Researcher: How does a small protein grip an exposed strand whose backbone needs hydrogen-bond partners and whose neighbourhood mixes aromatic and acidic side chains? The target is a DUF7336 domain-containing protein from Eubacteriales.

Target: MKCYLMYHIHVFEDETKDYKIIGVFTSYDKALDVKGKYSSELVGFKDYPSGFCIEEFEVVGLDVAKQRTVYVIFTYIYKDGEEEELSVIKIVRNKKEFKKFIKKYKSKYKIKKNQYFEYEEHNLNEKCWQEGFITYDCKYEGNI

Starting minibinder: MFDLEVRVRGDPTLREARARVYAVVRELRERGKEYAIVSIEKKLVRADGEEYSEYRAYLERLN

A model of the two together, with the target as the first chain:
């Protein structure tokens, strides 16, 4: 079954990046509707509308009649207290498929010592970050 | 899953970061929005040849 991952990348002035996974949607149109609302109404997102990304993933063996949750798999480099080079590499239906995929992934690609894998459980068509984000800088008055 | 992030950059102390986060919570409460602070995490950021710390607070809407 095809699912649509939506996330937002905020790039700060020092070029550091922040990734926010907004949701996993069962149709592209559902993702677009959410993007439209977030980019027009929500603090943070409305100031950075170019940061939205929608990616298609095949979720093998997903039966939405039996389950409404998926597992988003991502990888990153942990360096100097930061998660860098974050990438979503797959969406799977359960933790068993996560373990299988990671084993297969490690057999295909060279894994660095500071490279990690995580998953995040998402309910299909549910939205994260529904109130947006706010950044303050202690040297300056920040946006609310 | 979080509803709101409040980020405090520029080498704040934990005390300063919490004060900013609670100020946001109070302001939103005055608008009828209740939030729980789920976590406040300190992060060390390295950029432009400099290191600085920041706090990231993750909040959930209660109502």
């Amino acid at each position: 079954m095809k699912c649509y991952l939506m996330y937002h990348i905020h790039v700060f002035e020092d070029e550091t990046k922040d990734y926010k996974i907004i949701g996993v949607f069962t149709s592209y149109d559902k993702a677009l509707d959410v993007k439209g609302k977030y980019s027009s109404e929500l603090v943070g997102f409305k100031d950075y509308p170019s940061g939205f990304c929608i990616e298609e993933f095949e979720v093998v063996g997903l039966d939405v009649a039996k389950q409404r949750t998926v597992y988003v798999i991502f990888t990153y480099i942990y360096k100097d207290g930061e998660e860098e080079e974050l990438s979503v590499i797959k969406i799977v239906r359960n933790k068993k498929e996560f373990k299988k995929f990671i084993k297969k992934y490690k057999s295909k690609y060279k894994i660095k010592k500071n490279q990690y894998f995580e998953y995040e459980e998402h309910n299909l068509n549910e939205k994260c970050w529904q109130e947006g984000f706010i950044t303050y800088d202690c040297k300056y008055e920040g946006n609310i | 899953m979080f509803d709101l992030e409040v980020r405090v950059r520029g080498d704040p102390t934990l005390r300063e970061a919490r004060a900013r986060v609670y100020a946001v919570v109070r302001e939103l409460r005055e608008r009828g929005k209740e939030y729980a602070i789920v976590s406040i995490e300190k992060k060390l950021v390295r950029a432009d040849g400099e290191e600085y710390s920041e706090y990231r607070a993750y909040l959930e809407r209660l109502n």

Modeller: All structures and binding effects here are computed, not measured. The binder's first strand pairs with the target backbone between W129 and C138. Each mutant is compared with the reference, the best design so far.

Researcher: Does the binder gain or lose affinity with L4Q, L44N and R56E?

Modeller: It loses predicted affinity and has no reliable pose. L4 lay against target E131, G132 and I134, where glutamine is probably too polar. R56E also puts an acid where arginine paired with target E82. Either could contribute.

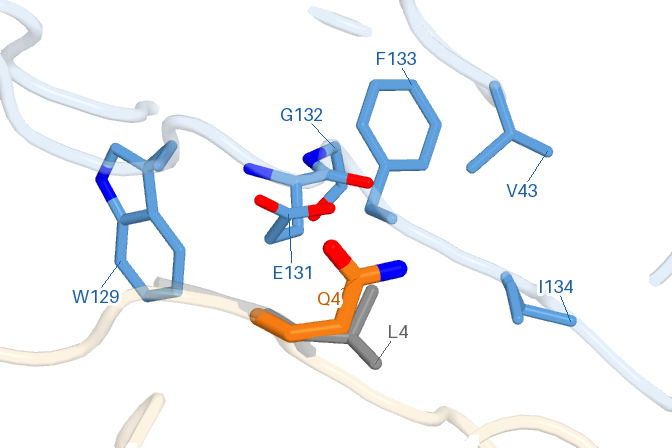
L4Q overlaid on the earlier pose near target E131, G132 and I134, with the old side chain gray, the new orange and target residues blue. Each close-up shows one of several predicted models, with close polar atoms joined by dashes; the text counts only contacts that most of the models share.

Researcher: Do E5L, D48E and R56Q make it stick better?

Modeller: No, predicted binding worsens, and docking becomes uncertain. Leucine cannot keep E5's salt bridge to target K20, nor glutamine R56's to E82. D48 only grazed the target.

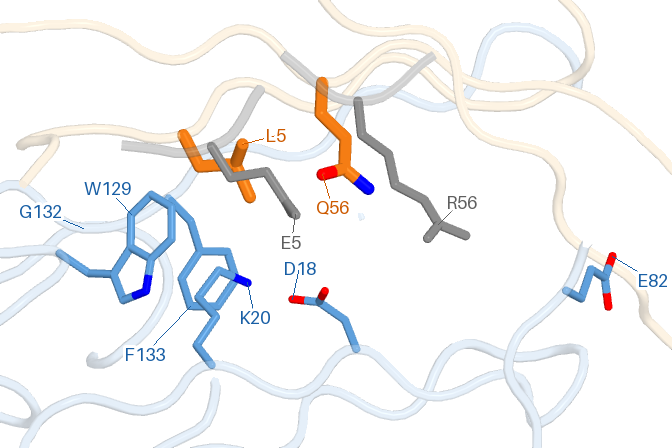
E5L and R56Q near target D18, K20 and E82.

Researcher: Is Y22F with L44T and A47V a downgrade?

Modeller: No, a lateral move in the predictions, so the reference stays. Valine rests on target D14 as alanine did, position 44 remains peripheral, and helix position 22 has no steady contact either way.

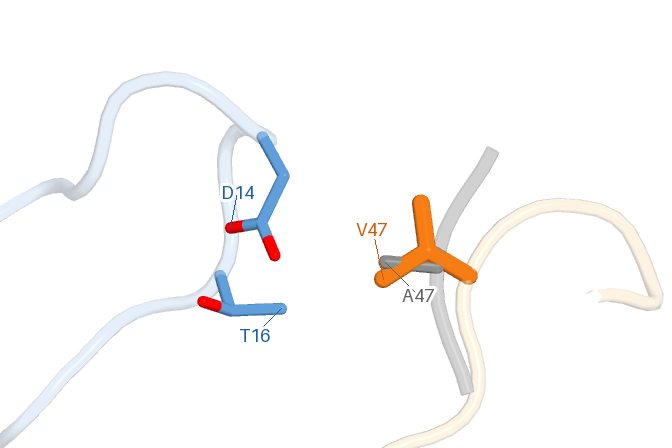
A47V beside target D14 and T16.

Researcher: Is affinity likely to rise or fall with D3E, V6G and R7Y?

Modeller: It is predicted to fall, with no dependable pose. All lie in the pairing strand, where D3 bonded through its backbone. Glycine removes V6's packing on target Y136 and may loosen the strand, while tyrosine forfeits R7's salt bridge to target D18.

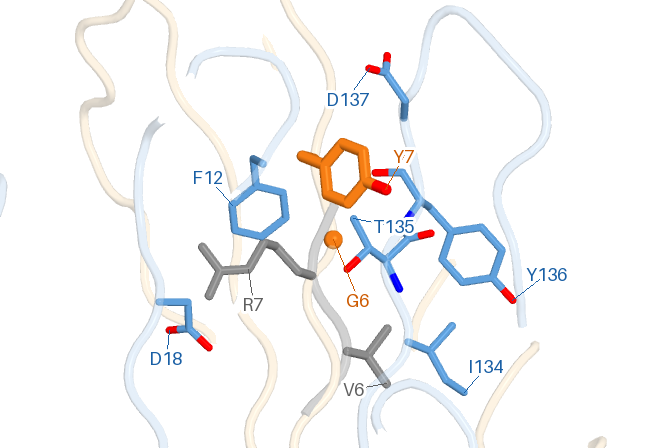
R7Y and V6G overlaid on the earlier pose near target F12, D18 and Y136.

Researcher: Would E5R with Y58I bind better or worse?

Modeller: Worse, the model suggests, and placement is unclear. Arginine could attract target D18 but repel K20, E5's former partner. Isoleucine also removes the ring that Y58 laid against target W129.

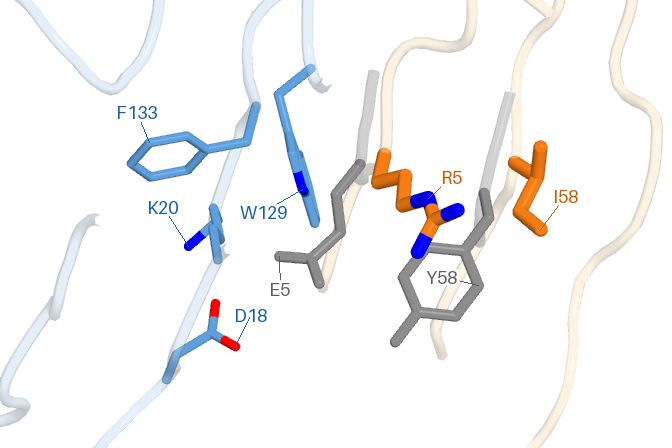
E5R and Y58I near target D18, K20 and W129.

Researcher: Is binding preserved with L4V, K33E and R46N?

Modeller: No, predicted binding is reduced, and no clear complex emerges. Valine shortens L4's reach toward target I134. K33E turns attraction to target E131 into likely repulsion, and R46N gives up the charge that paired with target D80.

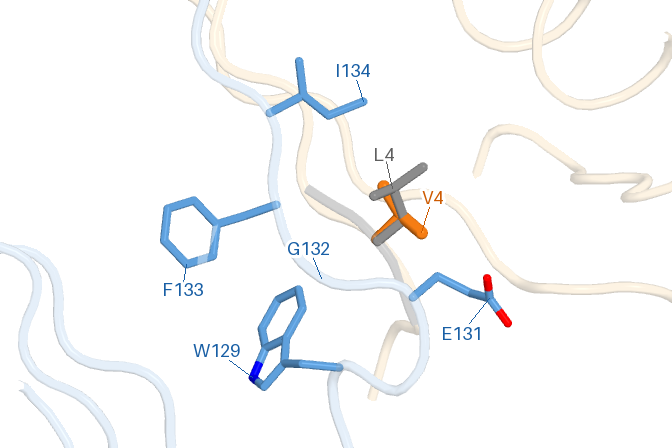
L4V overlaid on the earlier pose near target E131, G132 and I134.

Researcher: Do R9F, K33Y and R46Y gain or lose affinity?

Modeller: They lose computed affinity, leaving the pose in doubt. The original residues formed salt bridges with target D14, E131 and D80, respectively. Aromatic rings offer surface but no positive charge, probably a poor trade beside these acids.

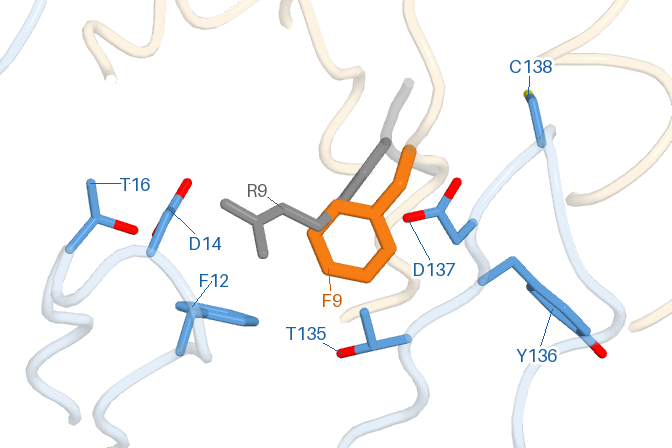
R9F overlaid on the earlier pose near target F12, D14 and T135.

Researcher: Does L4V with E5F and R7Y improve binding?

Modeller: No, modelled binding worsens and the binder finds no settled position. Aromatics often suit strands, but these replace the partners of target K20 and D18, while valine trims the packing at position 4.

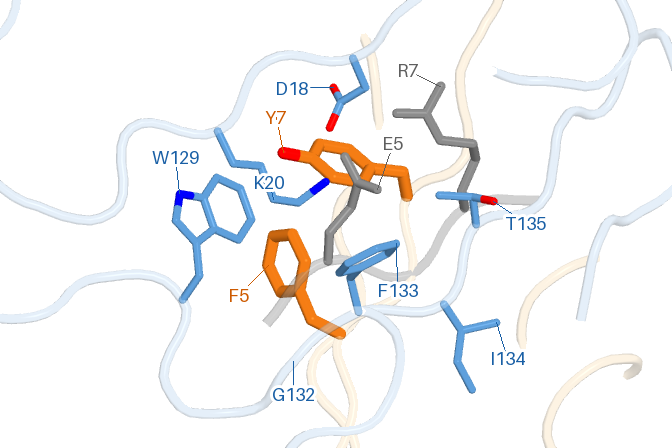
R7Y and E5F near target D18, K20 and W129.

Researcher: Should L4V, V24N and R61D count as a downgrade?

Modeller: Yes, a predicted downgrade, without a trustworthy pose. Besides shortening L4, this mutant makes the helix's contact with target Y136 polar at position 24 and reverses the charge of R61, which paired with target E131.

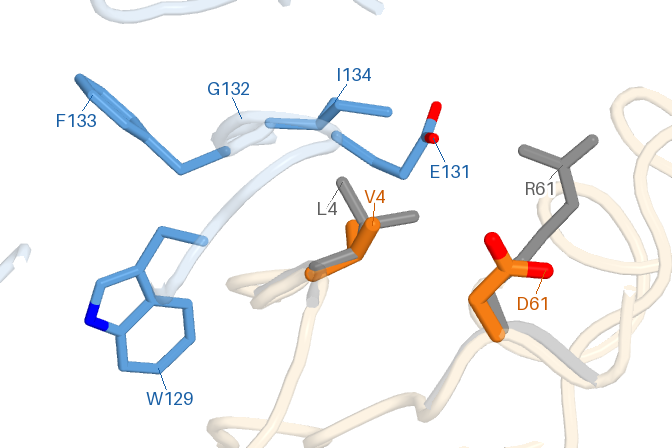
L4V and R61D overlaid on the earlier pose near target E131 and I134.

Researcher: What is likely for affinity with R9M, K33A and L44Y?

Modeller: A predicted loss, with docking unresolved. Methionine might mimic R9's packing on target F12 and T135, but not its salt bridge to D14. Alanine drops K33's pairing with target E131, and tyrosine adds bulk at the rim.

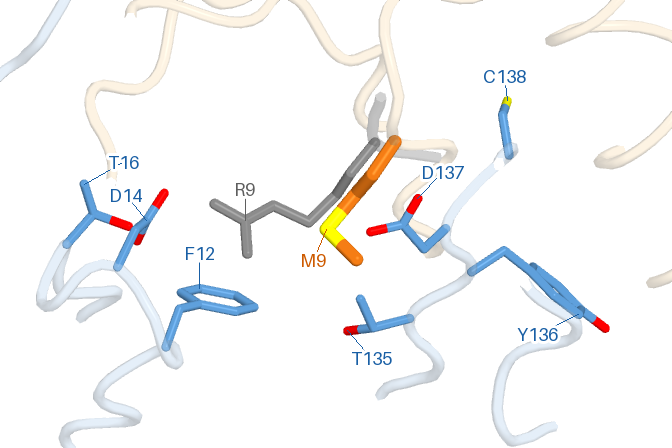
R9M overlaid on the earlier pose near target F12, D14 and T135.

Researcher: Is D48G with R56L better or worse?

Modeller: Neither, it is predicted to be about the same, and the reference stands. D48's faint touch on target D14 disappears, as does R56's salt bridge to target E82. That bridge seems dispensable, so the earlier losses involving R56 may owe more to the accompanying substitutions.

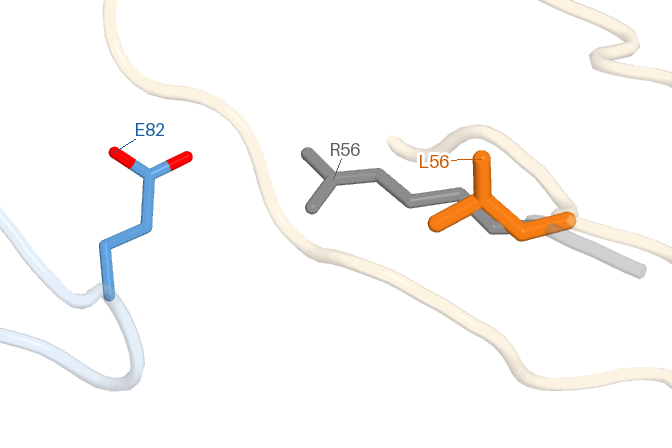
R56L beside target E82.

Researcher: Does binding survive L4F, K43L and A47H?

Modeller: Predicted binding is reduced, and the arrangement is uncertain. Phenylalanine may crowd L4's place against target G132 and I134. Histidine adds bulk by target D14, while K43 was marginal. Every mutant changing L4 has fared worse, though always with other substitutions.

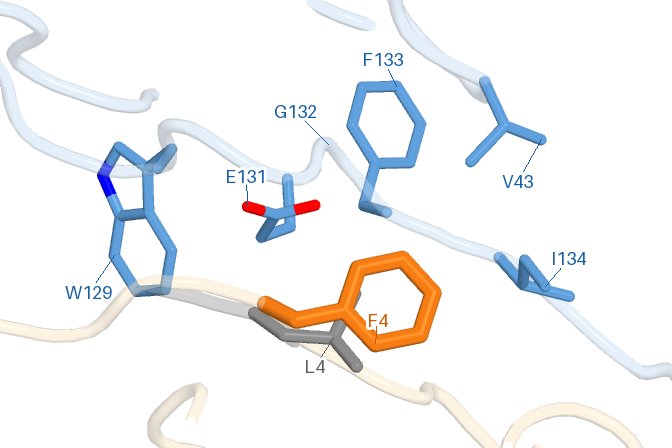
L4F near target E131, G132 and I134.

Researcher: Do P12W and R61S gain or lose affinity?

Modeller: They lose predicted affinity and give no convincing pose. P12 only brushed target C138, but proline may shape its loop in a way tryptophan cannot. Serine also removes R61's salt bridge to target E131.

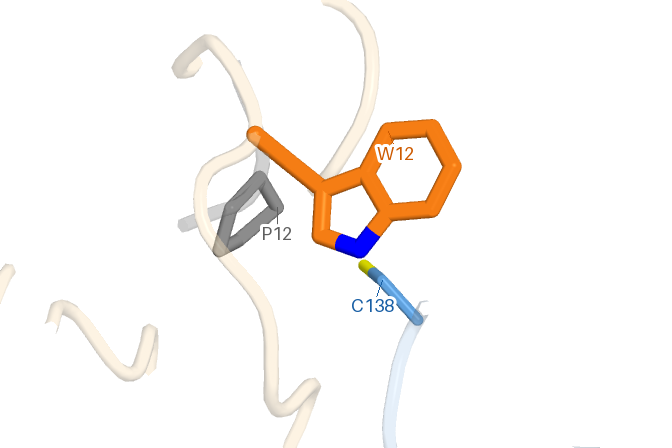
P12W overlaid on the earlier pose beside target C138.

Researcher: Do R7F, R9N and L44Y tighten the grip?

Modeller: No, computed binding weakens and the pose is unreliable. Both arginines packed on target F12 and T135 while pairing with D18 or D14. Neither replacement combines that reach and charge; the peripheral tyrosine's role is unclear.

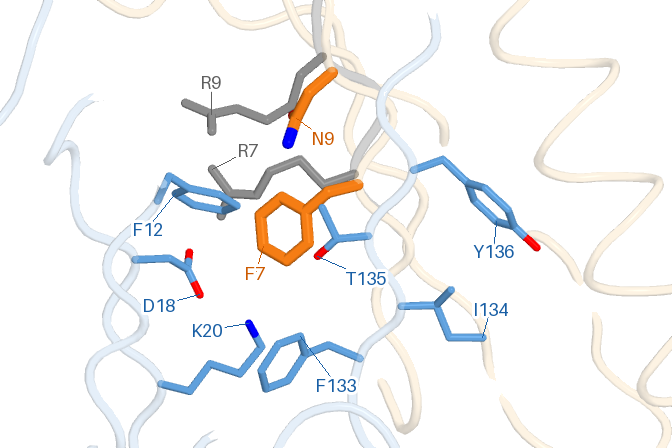
R7F and R9N near target F12, D18 and T135.

Researcher: Is M1W with V8H and V45I a downgrade?

Modeller: Yes, in the predictions, and no firm placement emerges. M1 rested on target C128, while V8 and V45 made only glancing contact. Larger side chains might disturb the fit, but the contacts do not settle why.

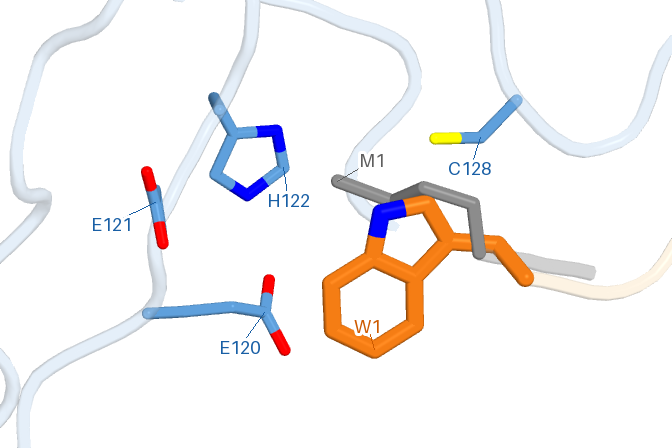
M1W near target H122 and C128.

Researcher: Is affinity likely to rise or fall with G10Y, L44T and A47V?

Modeller: It is predicted to rise greatly, and this mutant becomes the reference. Glycine, in the loop after the pairing strand, scarcely reached target D137; tyrosine packs against it. T44 stays peripheral and V47 keeps the contact with target D14. Those two changed little alongside Y22F, so G10Y is the likely driver, although it is never tested alone.

Elsewhere, binder D3 gains a hydrogen bond to target Q130, and binder L28 and K33 pack on E131. Binder R9 loses its hydrogen bond to target T16, and R61 its salt bridge to E131, so neither seems essential.

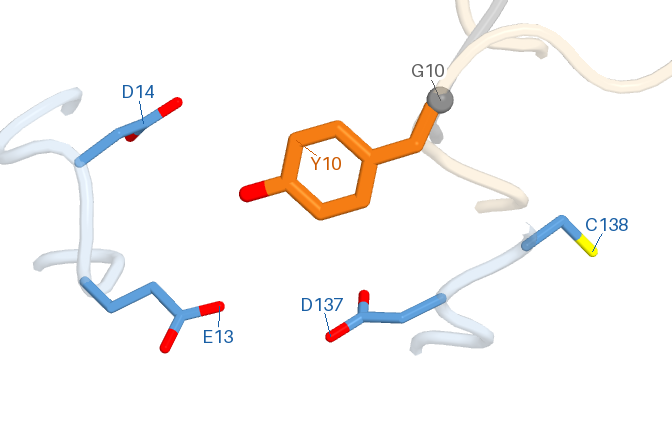
G10Y near target E13, D137 and C138.

Researcher: On that reference, do F2Y and L14E bind better or worse?

Modeller: Better, by prediction, and both are kept. Tyrosine retains F2's packing and backbone hydrogen bond with target W129. Helix position 14 has no steady target contact before or after. The contacts do not explain the gain or show which substitution supplies it.

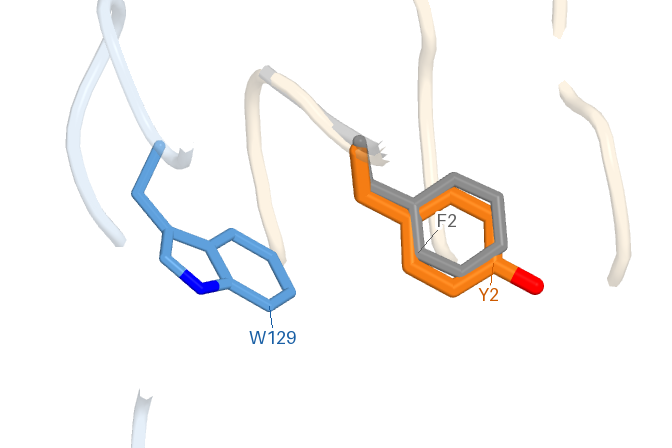
F2Y beside target W129.

Researcher: Which design is best overall?

Modeller: That last mutant, carrying F2Y, G10Y, L14E, L44T and A47V. Its predicted binding is far better than the starting design's, with a confidently modelled interface in which Y10 packs on target D137 and K139 and hydrogen-bonds to E13.

Final binder: MYDLEVRVRYDPTEREARARVYAVVRELRERGKEYAIVSIEKKTVRVDGEEYSEYRAYLERLN

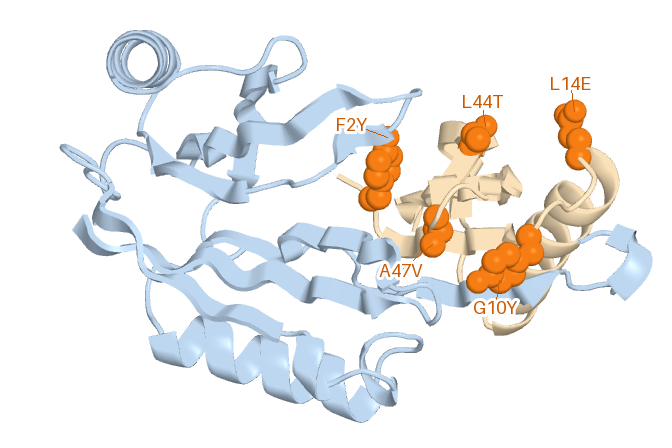
The final complex, with the target pale blue, the binder pale orange and side chains differing from the start as orange spheres.

Researcher: What does this target want from a binder?

Modeller: The predictions favor an intact pairing strand with an aromatic at each end: position 2 against target W129, and tyrosine at 10 against D137. Between them, they favor L4 and V6 packing on target I134 and Y136, an acid at 5 for K20, and arginines at 7 and 9 for D18 and D14. Around the strand, the best design keeps V24 on target Y136, Y58 on W129, Y35 and K33 at E131, and R46 at D80.

Positions 22, 44, 47, 48 and 56 tolerate at least some changes. The predictions argue against resizing L4, putting glycine at 6, stripping the strand's charges or placing acids against target E131. Because substitutions came in groups, these preferences are inferences rather than isolated effects.